Q: The target is a TetR family transcriptional regulator C-terminal domain-containing protein from bacteria, and the sequence may cover only one domain of it. Target sequence: LFLAAFDAYRQQRTTDMQRVLEQEPARPAIEAFFHLLMGDLDTPALGCMSINQAVEMAPHDPEIRERVLTDFHRIEEALTRTIKRGQQSGSLTSPRSPRELARLLVLAYPGLQVMARAGYARTDLDDRLRLVLVNLDGGNQAH
The binder is a nanobody of 113 residues. Starting design: QVQLQESGGGLVQAGGSLRLSCAASGNSISTWVMGWYRQAPGKEREFVAAISWLGSTTYADSVKGRFTISRDNAKNTVYLQMNSLKPEDTAVYYCASFPYGYWGQGTQVTVSS

Here is the predicted structure of the unmutated complex.
Amino acid sequence: LFLAAFDAYRQQRTTDMQRVLEQEPARPAIEAFFHLLMGDLDTPALGCMSINQAVEMAPHDPEIRERVLTDFHRIEEALTRTIKRGQQSGSLTSPRSPRELARLLVLAYPGLQVMARAGYARTDLDDRLRLVLVNLDGGNQAH
Amino acid sequence: QVQLQESGGGLVQAGGSLRLSCAASGNSISTWVMGWYRQAPGKEREFVAAISWLGSTTYADSVKGRFTISRDNAKNTVYLQMNSLKPEDTAVYYCASFPYGYWGQGTQVTVSS
């Protein structure tokens, strides 16, 4: 019962994120993706588990672990496609591998969620997000 | 629900300027990604410009250097300054929220040669 409620939340969240990341152009789509993630800081109704609790439980519960890893992988794949599309169209100018950039973003967004729950001000989180997103801009590092 | 209302369109000669406004009501847009799109007769709607709450801006290649998107959070409003207008810029211009799918009703811009 708990897993069914958790899965319904996860499926809706994944659907919303994929829909946003499919929008053109890629740069605003990625920014909108982070907007949705930061909007989730007030914990959607999940019954008894938040995403932070799911990550903490993953080492001890194979069913939770499978779900957590699946979700990170799905988001990484979606971000990879979006970044590749942005590089092909010229809306993202970084020459770095789409997979590498997607991995950076997948690492960054849970960190922002944890910091938000720990009480960081929105302006601090925005500043950190700006630093992460600089990596989508080209020329500064490879040239 | 959020309503977006565009204004500022009109008839202008090539080389002229217009400033479009998009006023939002029903919710604050201060943390949203907002954008402008346009649709010319017989064409698909195309992206023009976007601005995020982080201050990042994105422009279509066809308008880069001529158009500037900005926002005024105190007025809950997004702007599009259009300079050096060309007949090819003639279209209905729509304000939209990027993640949520709210759209205005559009404002007509006509650039005569």
Where on the target does it sit?

A: Mostly on helices. One patch runs from R19 to L36, including the loop residues Q23, E24 and P25, and the other lies between R122 and L133. The binder's CDR2 bridges them: S52 and S56 hydrogen-bond to the target's E31, W53 to its D126, and L54 lies against D126, L129 and R130. CDR1 and CDR3 cover the first patch. Both chains are numbered sequentially. Nothing here is measured: the structures are predicted, and each effect reported rests on how a structure prediction model rates the interface.

Q: Trial 1 is T58S, in CDR2. How would you characterise its effect on binding to the target?

A: Predicted binding is essentially unaltered, and the starting design remains the running best. T58 rests on the target's P28, and S58 does the same. Both side chains are small and carry a hydroxyl, which probably explains the tie.

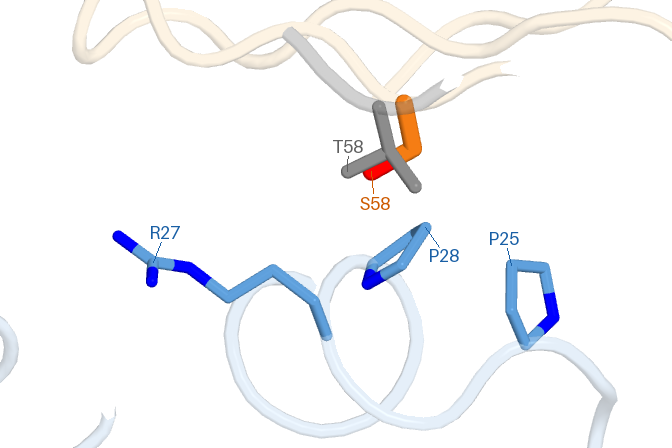
Close-up of T58S, with the old side chain gray, the new one orange and the target's P25, R27 and P28 blue. In every panel, a dashed line is a polar contact in that particular model; the text counts only contacts that most of the models share.

Q: Trial 2 pairs T58D with Y100R, in CDR3. In the computational model, do they tighten or loosen the complex?

A: They loosen it, so the running best is kept. D58 makes only glancing contact with the target's P25, R27, P28 and S91. Y100 had hydrogen-bonded to the target's H35 and lain against it, while R100 finds no steady partner. The binder's Y37 gains a hydrogen bond to the backbone of E24. Losing the H35 contact is a likely cost, but the mutations came together and can't be separated.

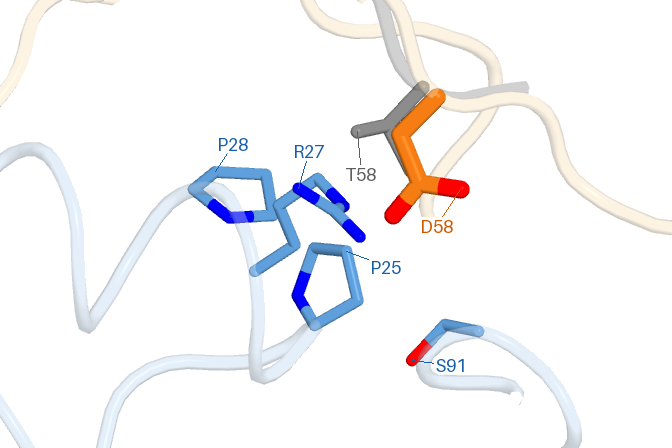
Close-up of T58D beside the target's P25, R27, P28 and S91.

Q: Trial 3 combines T31D, in CDR1, with F98K, in CDR3. Does this variant bind the target less or more avidly than the running best?

A: Far less avidly, by prediction, and it is dropped. T31 gives a backbone hydrogen bond to the target's H35, and F98 covers Q23, P25 and P28. The model settles on no reliable pose for the variant, so its new contacts can't be read. Trading an aromatic ring for a charged chain beside two prolines may hurt, though T31D could share the blame.

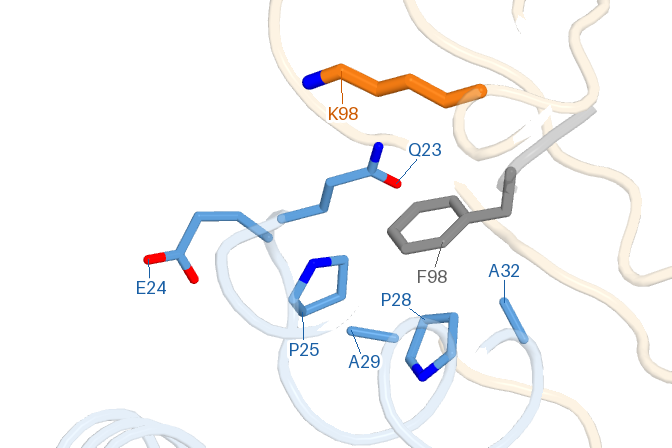
Close-up of F98K with the target's Q23, E24, P25, P28, A29 and A32.

Q: Trial 4 is A50Y, a single mutation in CDR2. What is the expected binding outcome?

A: Probably diminished binding; the running best stands. A50 sits against the target's P28. Y50 keeps that contact and adds R27, but the neighbouring T58 loses its own hold on P28. The much larger side chain probably crowds this spot.

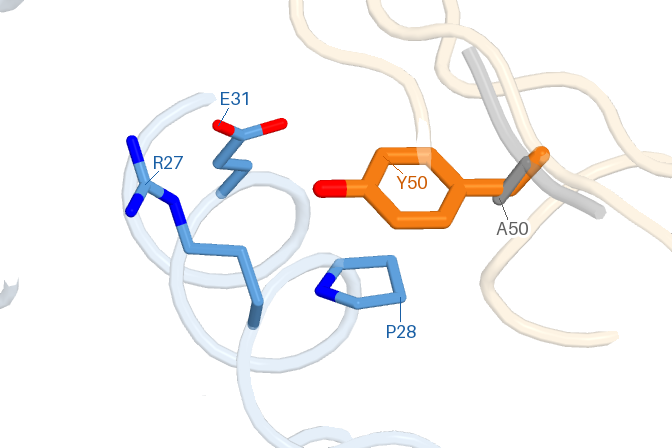
Close-up of A50Y near the target's R27, P28 and E31.

Q: Trial 5 joins T31S with S52V, in CDR2. Is that favourable or unfavourable for binding?

A: Strongly unfavourable, as modelled, so neither mutation is kept. S52 hydrogen-bonds to the target's E31 and touches it, while T31 reaches H35 through its backbone. The variant's pose is too uncertain to show what replaces these. Valine's side chain can't hydrogen-bond, so E31 probably loses a partner, but the trial doesn't isolate S52V.

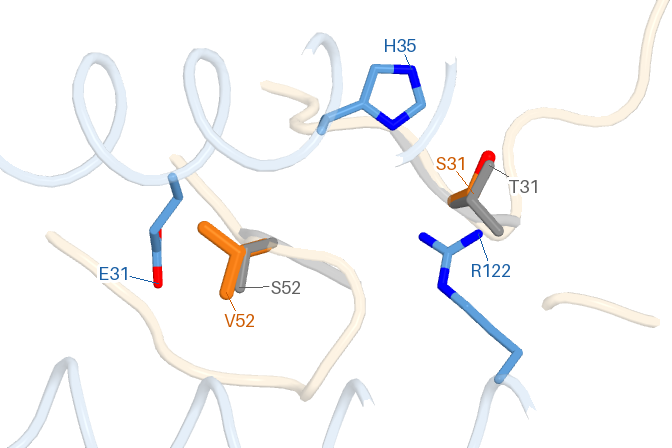
Close-up of T31S and S52V, the variant laid onto the earlier design's pose, with the target's E31, H35 and R122.

Q: Trial 6 pairs S52H with Y100F. What do they do to binding?

A: They weaken it greatly, according to the prediction, and the running best is unchanged. S52 serves the target's E31 and Y100 serves H35, each with a hydrogen bond. Phenylalanine lacks tyrosine's hydroxyl, so the H35 bond probably goes. With no trustworthy pose, the share due to the bulkier H52 stays unknown.

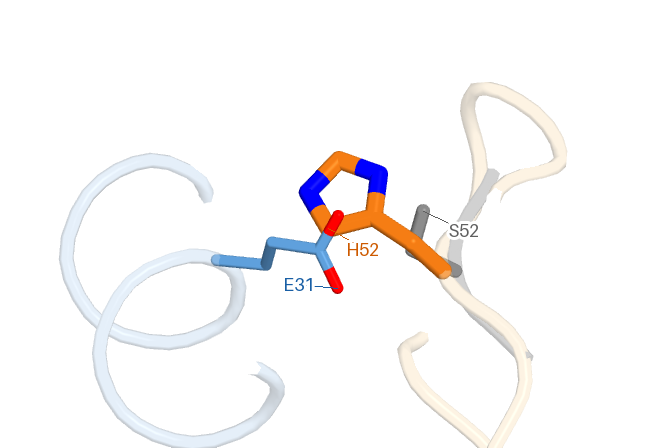
Close-up of S52H, the variant laid onto the earlier design's pose, with the target's E31.

Q: Trial 7 is T58L with Y100M. How would you characterise the effect on binding to the target?

A: Predicted binding suffers, and the pair is set aside. L58 touches more than T58 did, reaching the target's P25 and S91 as well as P28. M100, however, only grazes R19, leaving H35 without its hydrogen bond, and the binder's P99 loses A32. Y37 again gains a bond to the backbone of E24. The added contact at 58 evidently doesn't make up for the rest, perhaps because methionine can't replace tyrosine's hydroxyl.

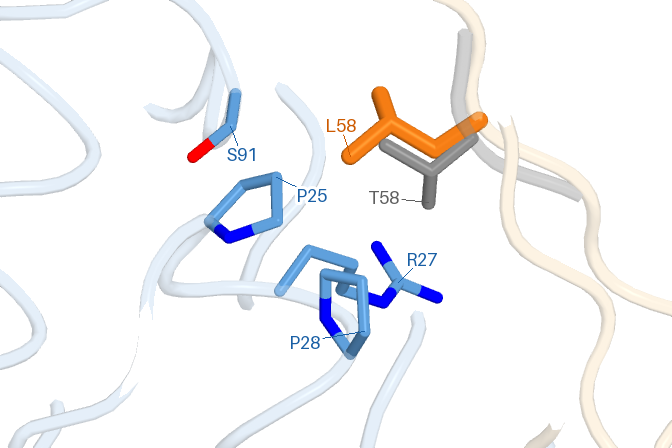
Close-up of T58L with the target's P25, R27, P28 and S91.

Q: Trial 8 puts arginine at two positions, S52R and Y100R. In the computational model, does this tighten or loosen the complex?

A: It loosens the complex severely, and the running best holds. S52 and Y100 are again the residues that bond to the target's E31 and H35. An arginine at 52 might be expected to suit the acidic E31, yet no dependable pose emerges. Opposite charge alone is apparently not enough, though Y100R may contribute to the failure.

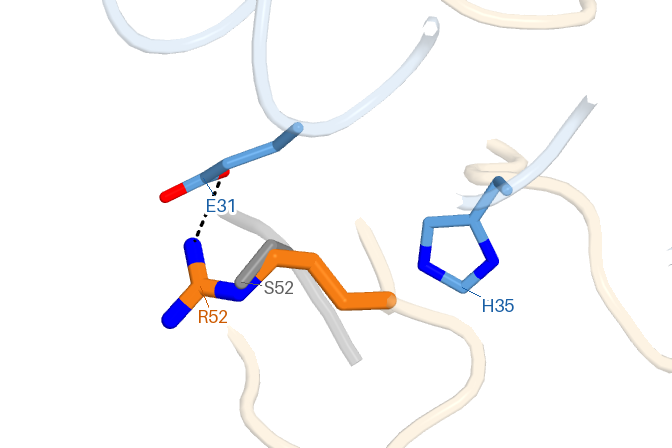
Close-up of S52R with the target's E31 and H35.

Q: Trial 9 combines I29F, in CDR1, with T58D. Does this variant bind the target less or more avidly than the running best?

A: Much less avidly, on the model's estimate, so it goes no further. I29 has no steady contact with the target, and T58 has only P28. The variant's pose can't be relied on. The known contacts don't explain so large a drop, nor which mutation causes it.

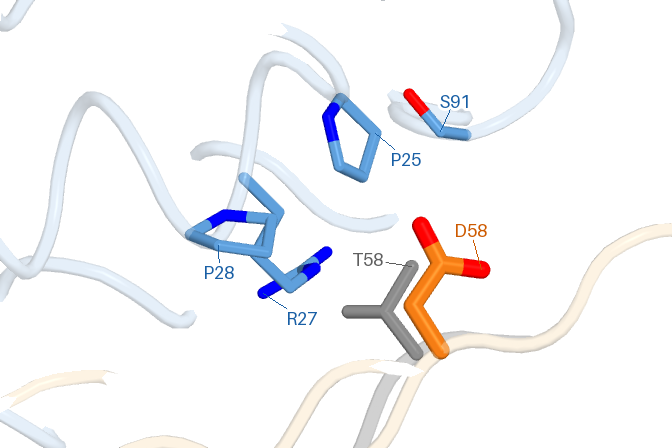
Close-up of T58D with the target's P25, R27, P28 and S91, as modelled alongside I29F.

Q: Trial 10 changes two CDR3 neighbours, F98L and Y100E. What is the expected binding outcome?

A: Probably improved binding, and both mutations are carried forward. L98 keeps the target's Q23 but gives up P25 and P28, while E100 preserves the hydrogen bond to H35. An acidic side chain may suit the histidine, but the contacts don't show which mutation brings the gain.

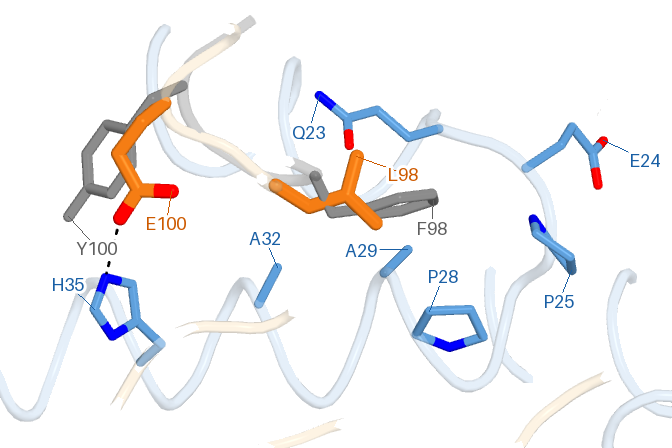
Close-up of F98L and Y100E with the target's Q23, E24, P25, P28, A29, A32 and H35.

Q: Trial 11 builds on that design with V33A, in CDR1, and L98D. Favourable or unfavourable for binding?

A: Very unfavourable in the prediction, so V33 and L98 stay. V33 lies against the target's P28, E31 and A32, and L98 against Q23. The model offers no firm pose for the variant. Both mutations remove greasy surface, a plausible cost, but their effects can't be told apart.

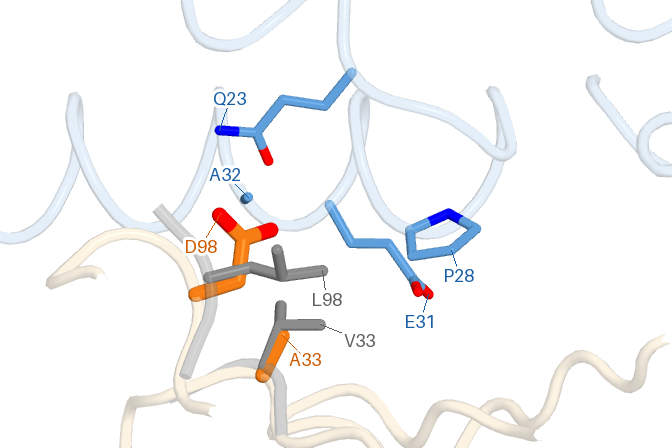
Close-up of V33A and L98D, the variant laid onto the earlier design's pose, with the target's Q23, P28, E31 and A32.

Q: Trial 12 makes two CDR2 mutations, A50H and S56G. What do they do to binding?

A: They weaken predicted binding drastically, and the running best is kept. A50 touches the target's P28, and S56 hydrogen-bonds to R27 and E31. Glycine has no side chain to make those bonds, which probably matters, but the larger H50 arrives with it and the pose is unreliable.

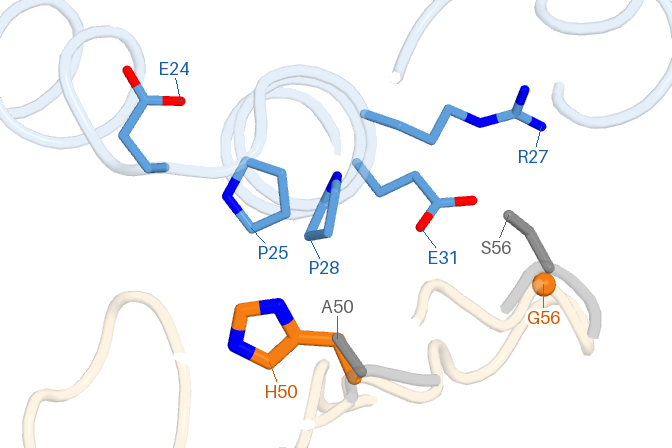
Close-up of A50H and S56G with the target's E24, P25, R27, P28 and E31.

Q: Trial 13 is A50S with L54I, also in CDR2. How would you characterise the effect on binding to the target?

A: Predicted binding suffers badly, and neither mutation is adopted. L54 lies against the target's D126, L129 and R130 and makes a backbone hydrogen bond to R130, while A50 meets P28. Both replacements are modest in size and chemistry. With no clear pose to read, the contacts don't explain the scale of the loss.

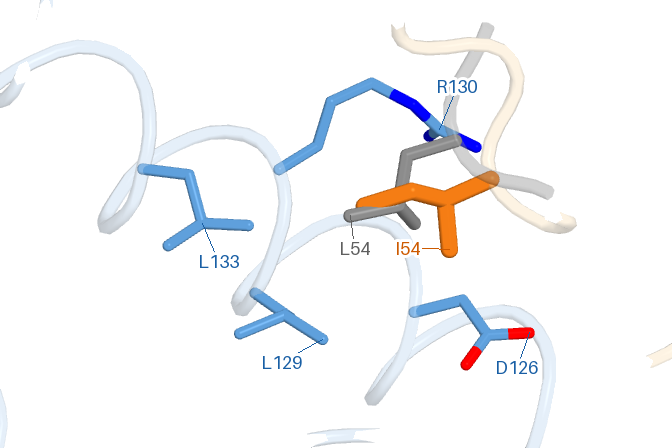
Close-up of L54I with the target's D126, L129, R130 and L133.

Q: Trial 14 returns to CDR3 with L98Y and P99D. In the computational model, do they tighten or loosen the complex?

A: They tighten it, and this becomes the running best. L98 touched only the target's Q23. Y98 covers Q23, E24, P28 and A29, with a backbone hydrogen bond to Q23 and a side-chain one to the backbone of E24. P99 had met V20, A32 and H35; D99 keeps only H35, now with a hydrogen bond. T31 and Y37 gain bonds to H35 and the E24 backbone, while E100 loses its bond to H35. Tyrosine's mix of ring and hydroxyl probably suits this patch, though P99D came with it.

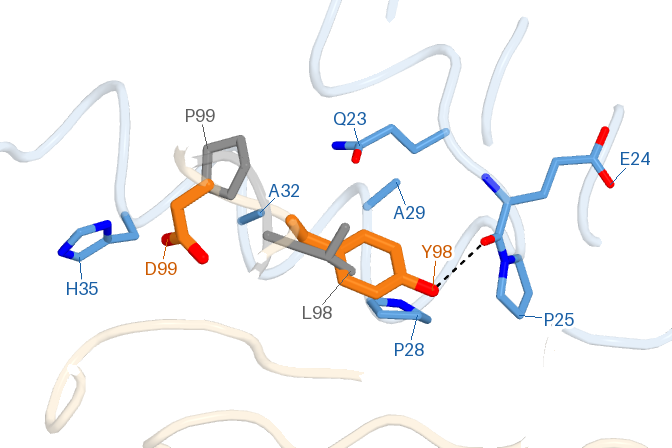
Close-up of L98Y and P99D with the target's Q23, E24, P25, P28, A29, A32 and H35.

Q: Trial 15 is D99T alone. Does this variant bind the target less or more avidly than the running best?

A: More avidly, by prediction, so T99 is carried forward. D99 was tied to the target's H35. T99 still touches H35, adds L36, and makes a backbone hydrogen bond to R19 and a side-chain one to the backbone of A32. E100 regains its bond to H35 and Y98 reaches A32, while T31 loses its extra bond to H35. A small, uncharged side chain with both a methyl and a hydroxyl probably fits this mixed surface better.

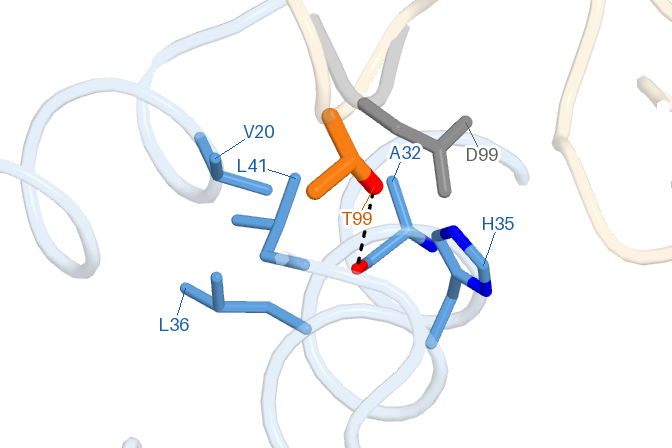
Close-up of D99T with the target's V20, A32, H35, L36 and L41.

Q: Trial 16 is L54E alone. What is the expected binding outcome?

A: Probably much diminished binding, and L54 is retained. E54 loses the target's L129 and R130, including the backbone bond to R130, and is left beside D126. S52 also loses E31, and Y98 loses A32; new contacts from T31 to H35 and from W53 to D126 don't compensate. Repulsion between the two acidic side chains is the likely reason.

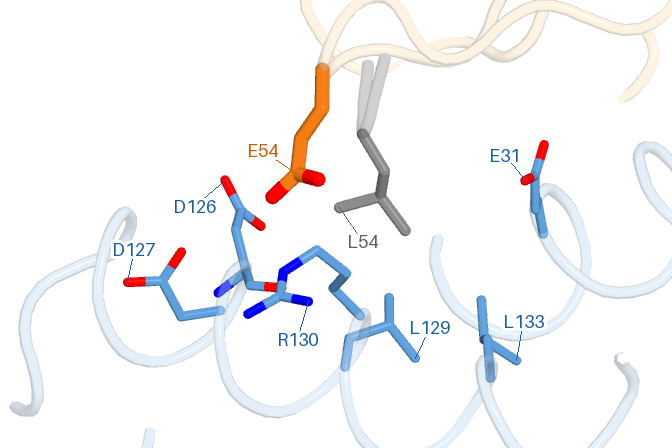
Close-up of L54E with the target's E31, D126, D127, L129, R130 and L133.

Q: Trial 17 pairs L54E with Y98S. Favourable or unfavourable for binding?

A: Highly unfavourable, as computed, and the running best is untouched. Y98 spans the target's Q23, E24, P28, A29 and A32, and serine is too small to cover as much. But L54E alone already fares very badly in the model, and no solid pose appears here, so the cost of Y98S remains unknown.

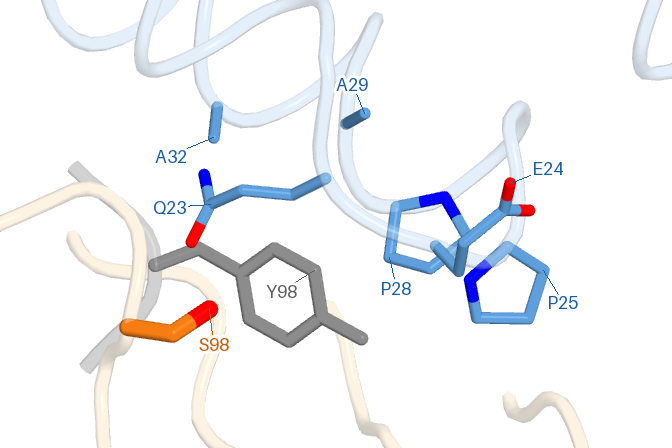
Close-up of Y98S, the variant laid onto the earlier design's pose, with the target's Q23, E24, P25, P28, A29 and A32.

Q: Trial 18 is W32T, in CDR1. What does it do to binding?

A: It weakens predicted binding, so W32 stays. W32 lies against the target's H35, which T32 only brushes. T99 swaps its bond to the A32 backbone for one to H35, and Y98 loses A29 and A32. Losing the broad aromatic side chain probably loosens this whole corner.

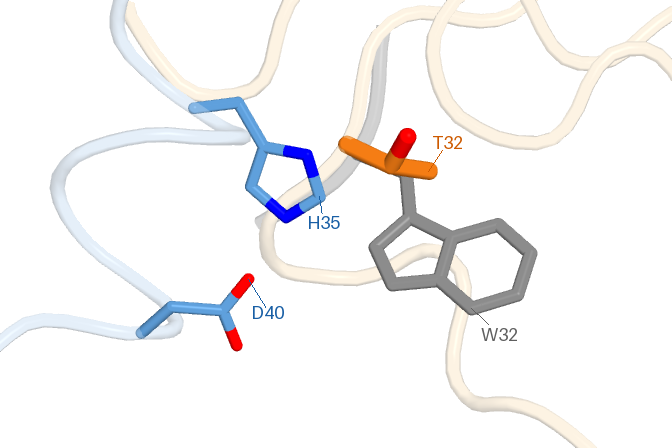
Close-up of W32T with the target's H35 and D40.

Q: Which design is best overall, and how does it differ from the start?

A: The one from trial 15, predicted to be far better than the start. It differs at three CDR3 positions: F98Y, P99T and Y100E. Final design: QVQLQESGGGLVQAGGSLRLSCAASGNSISTWVMGWYRQAPGKEREFVAAISWLGSTTYADSVKGRFTISRDNAKNTVYLQMNSLKPEDTAVYYCASYTEGYWGQGTQVTVSS

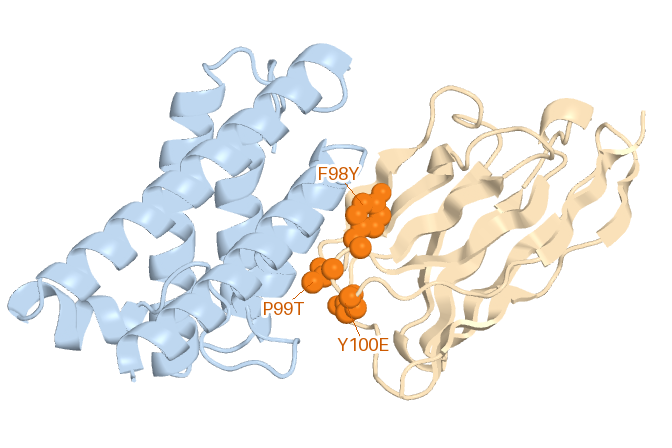
The whole final complex, with the target pale blue, the binder pale orange and the side chains that differ from the start shown as orange spheres.

Q: What does this target want from a binder?

A: In CDR3, the predictions favor tyrosine at 98, to cover the stretch from Q23 to A32, and a small, uncharged threonine at 99, which beats aspartate in a direct comparison. Glutamate at 100 can bond to H35; it arrived alongside F98L, so its own credit is uncertain. Arginine, methionine and phenylalanine there all appear in weaker pairs.

In CDR1, they favor a broad aromatic at 32 against H35. T31 and V33 look best left alone, though they were changed only in pairs.

In CDR2, they favor a greasy leucine at 54, and an acidic residue beside D126 is the clearest thing to avoid. Position 50 seems to want a small side chain: tyrosine alone does worse, and even serine sits in a failed pair. Serine at 52 and 56 serves E31, and every pair that replaces either one fares far worse. Position 58 accepts serine or threonine equally, while aspartate and leucine there have been seen only in losing pairs.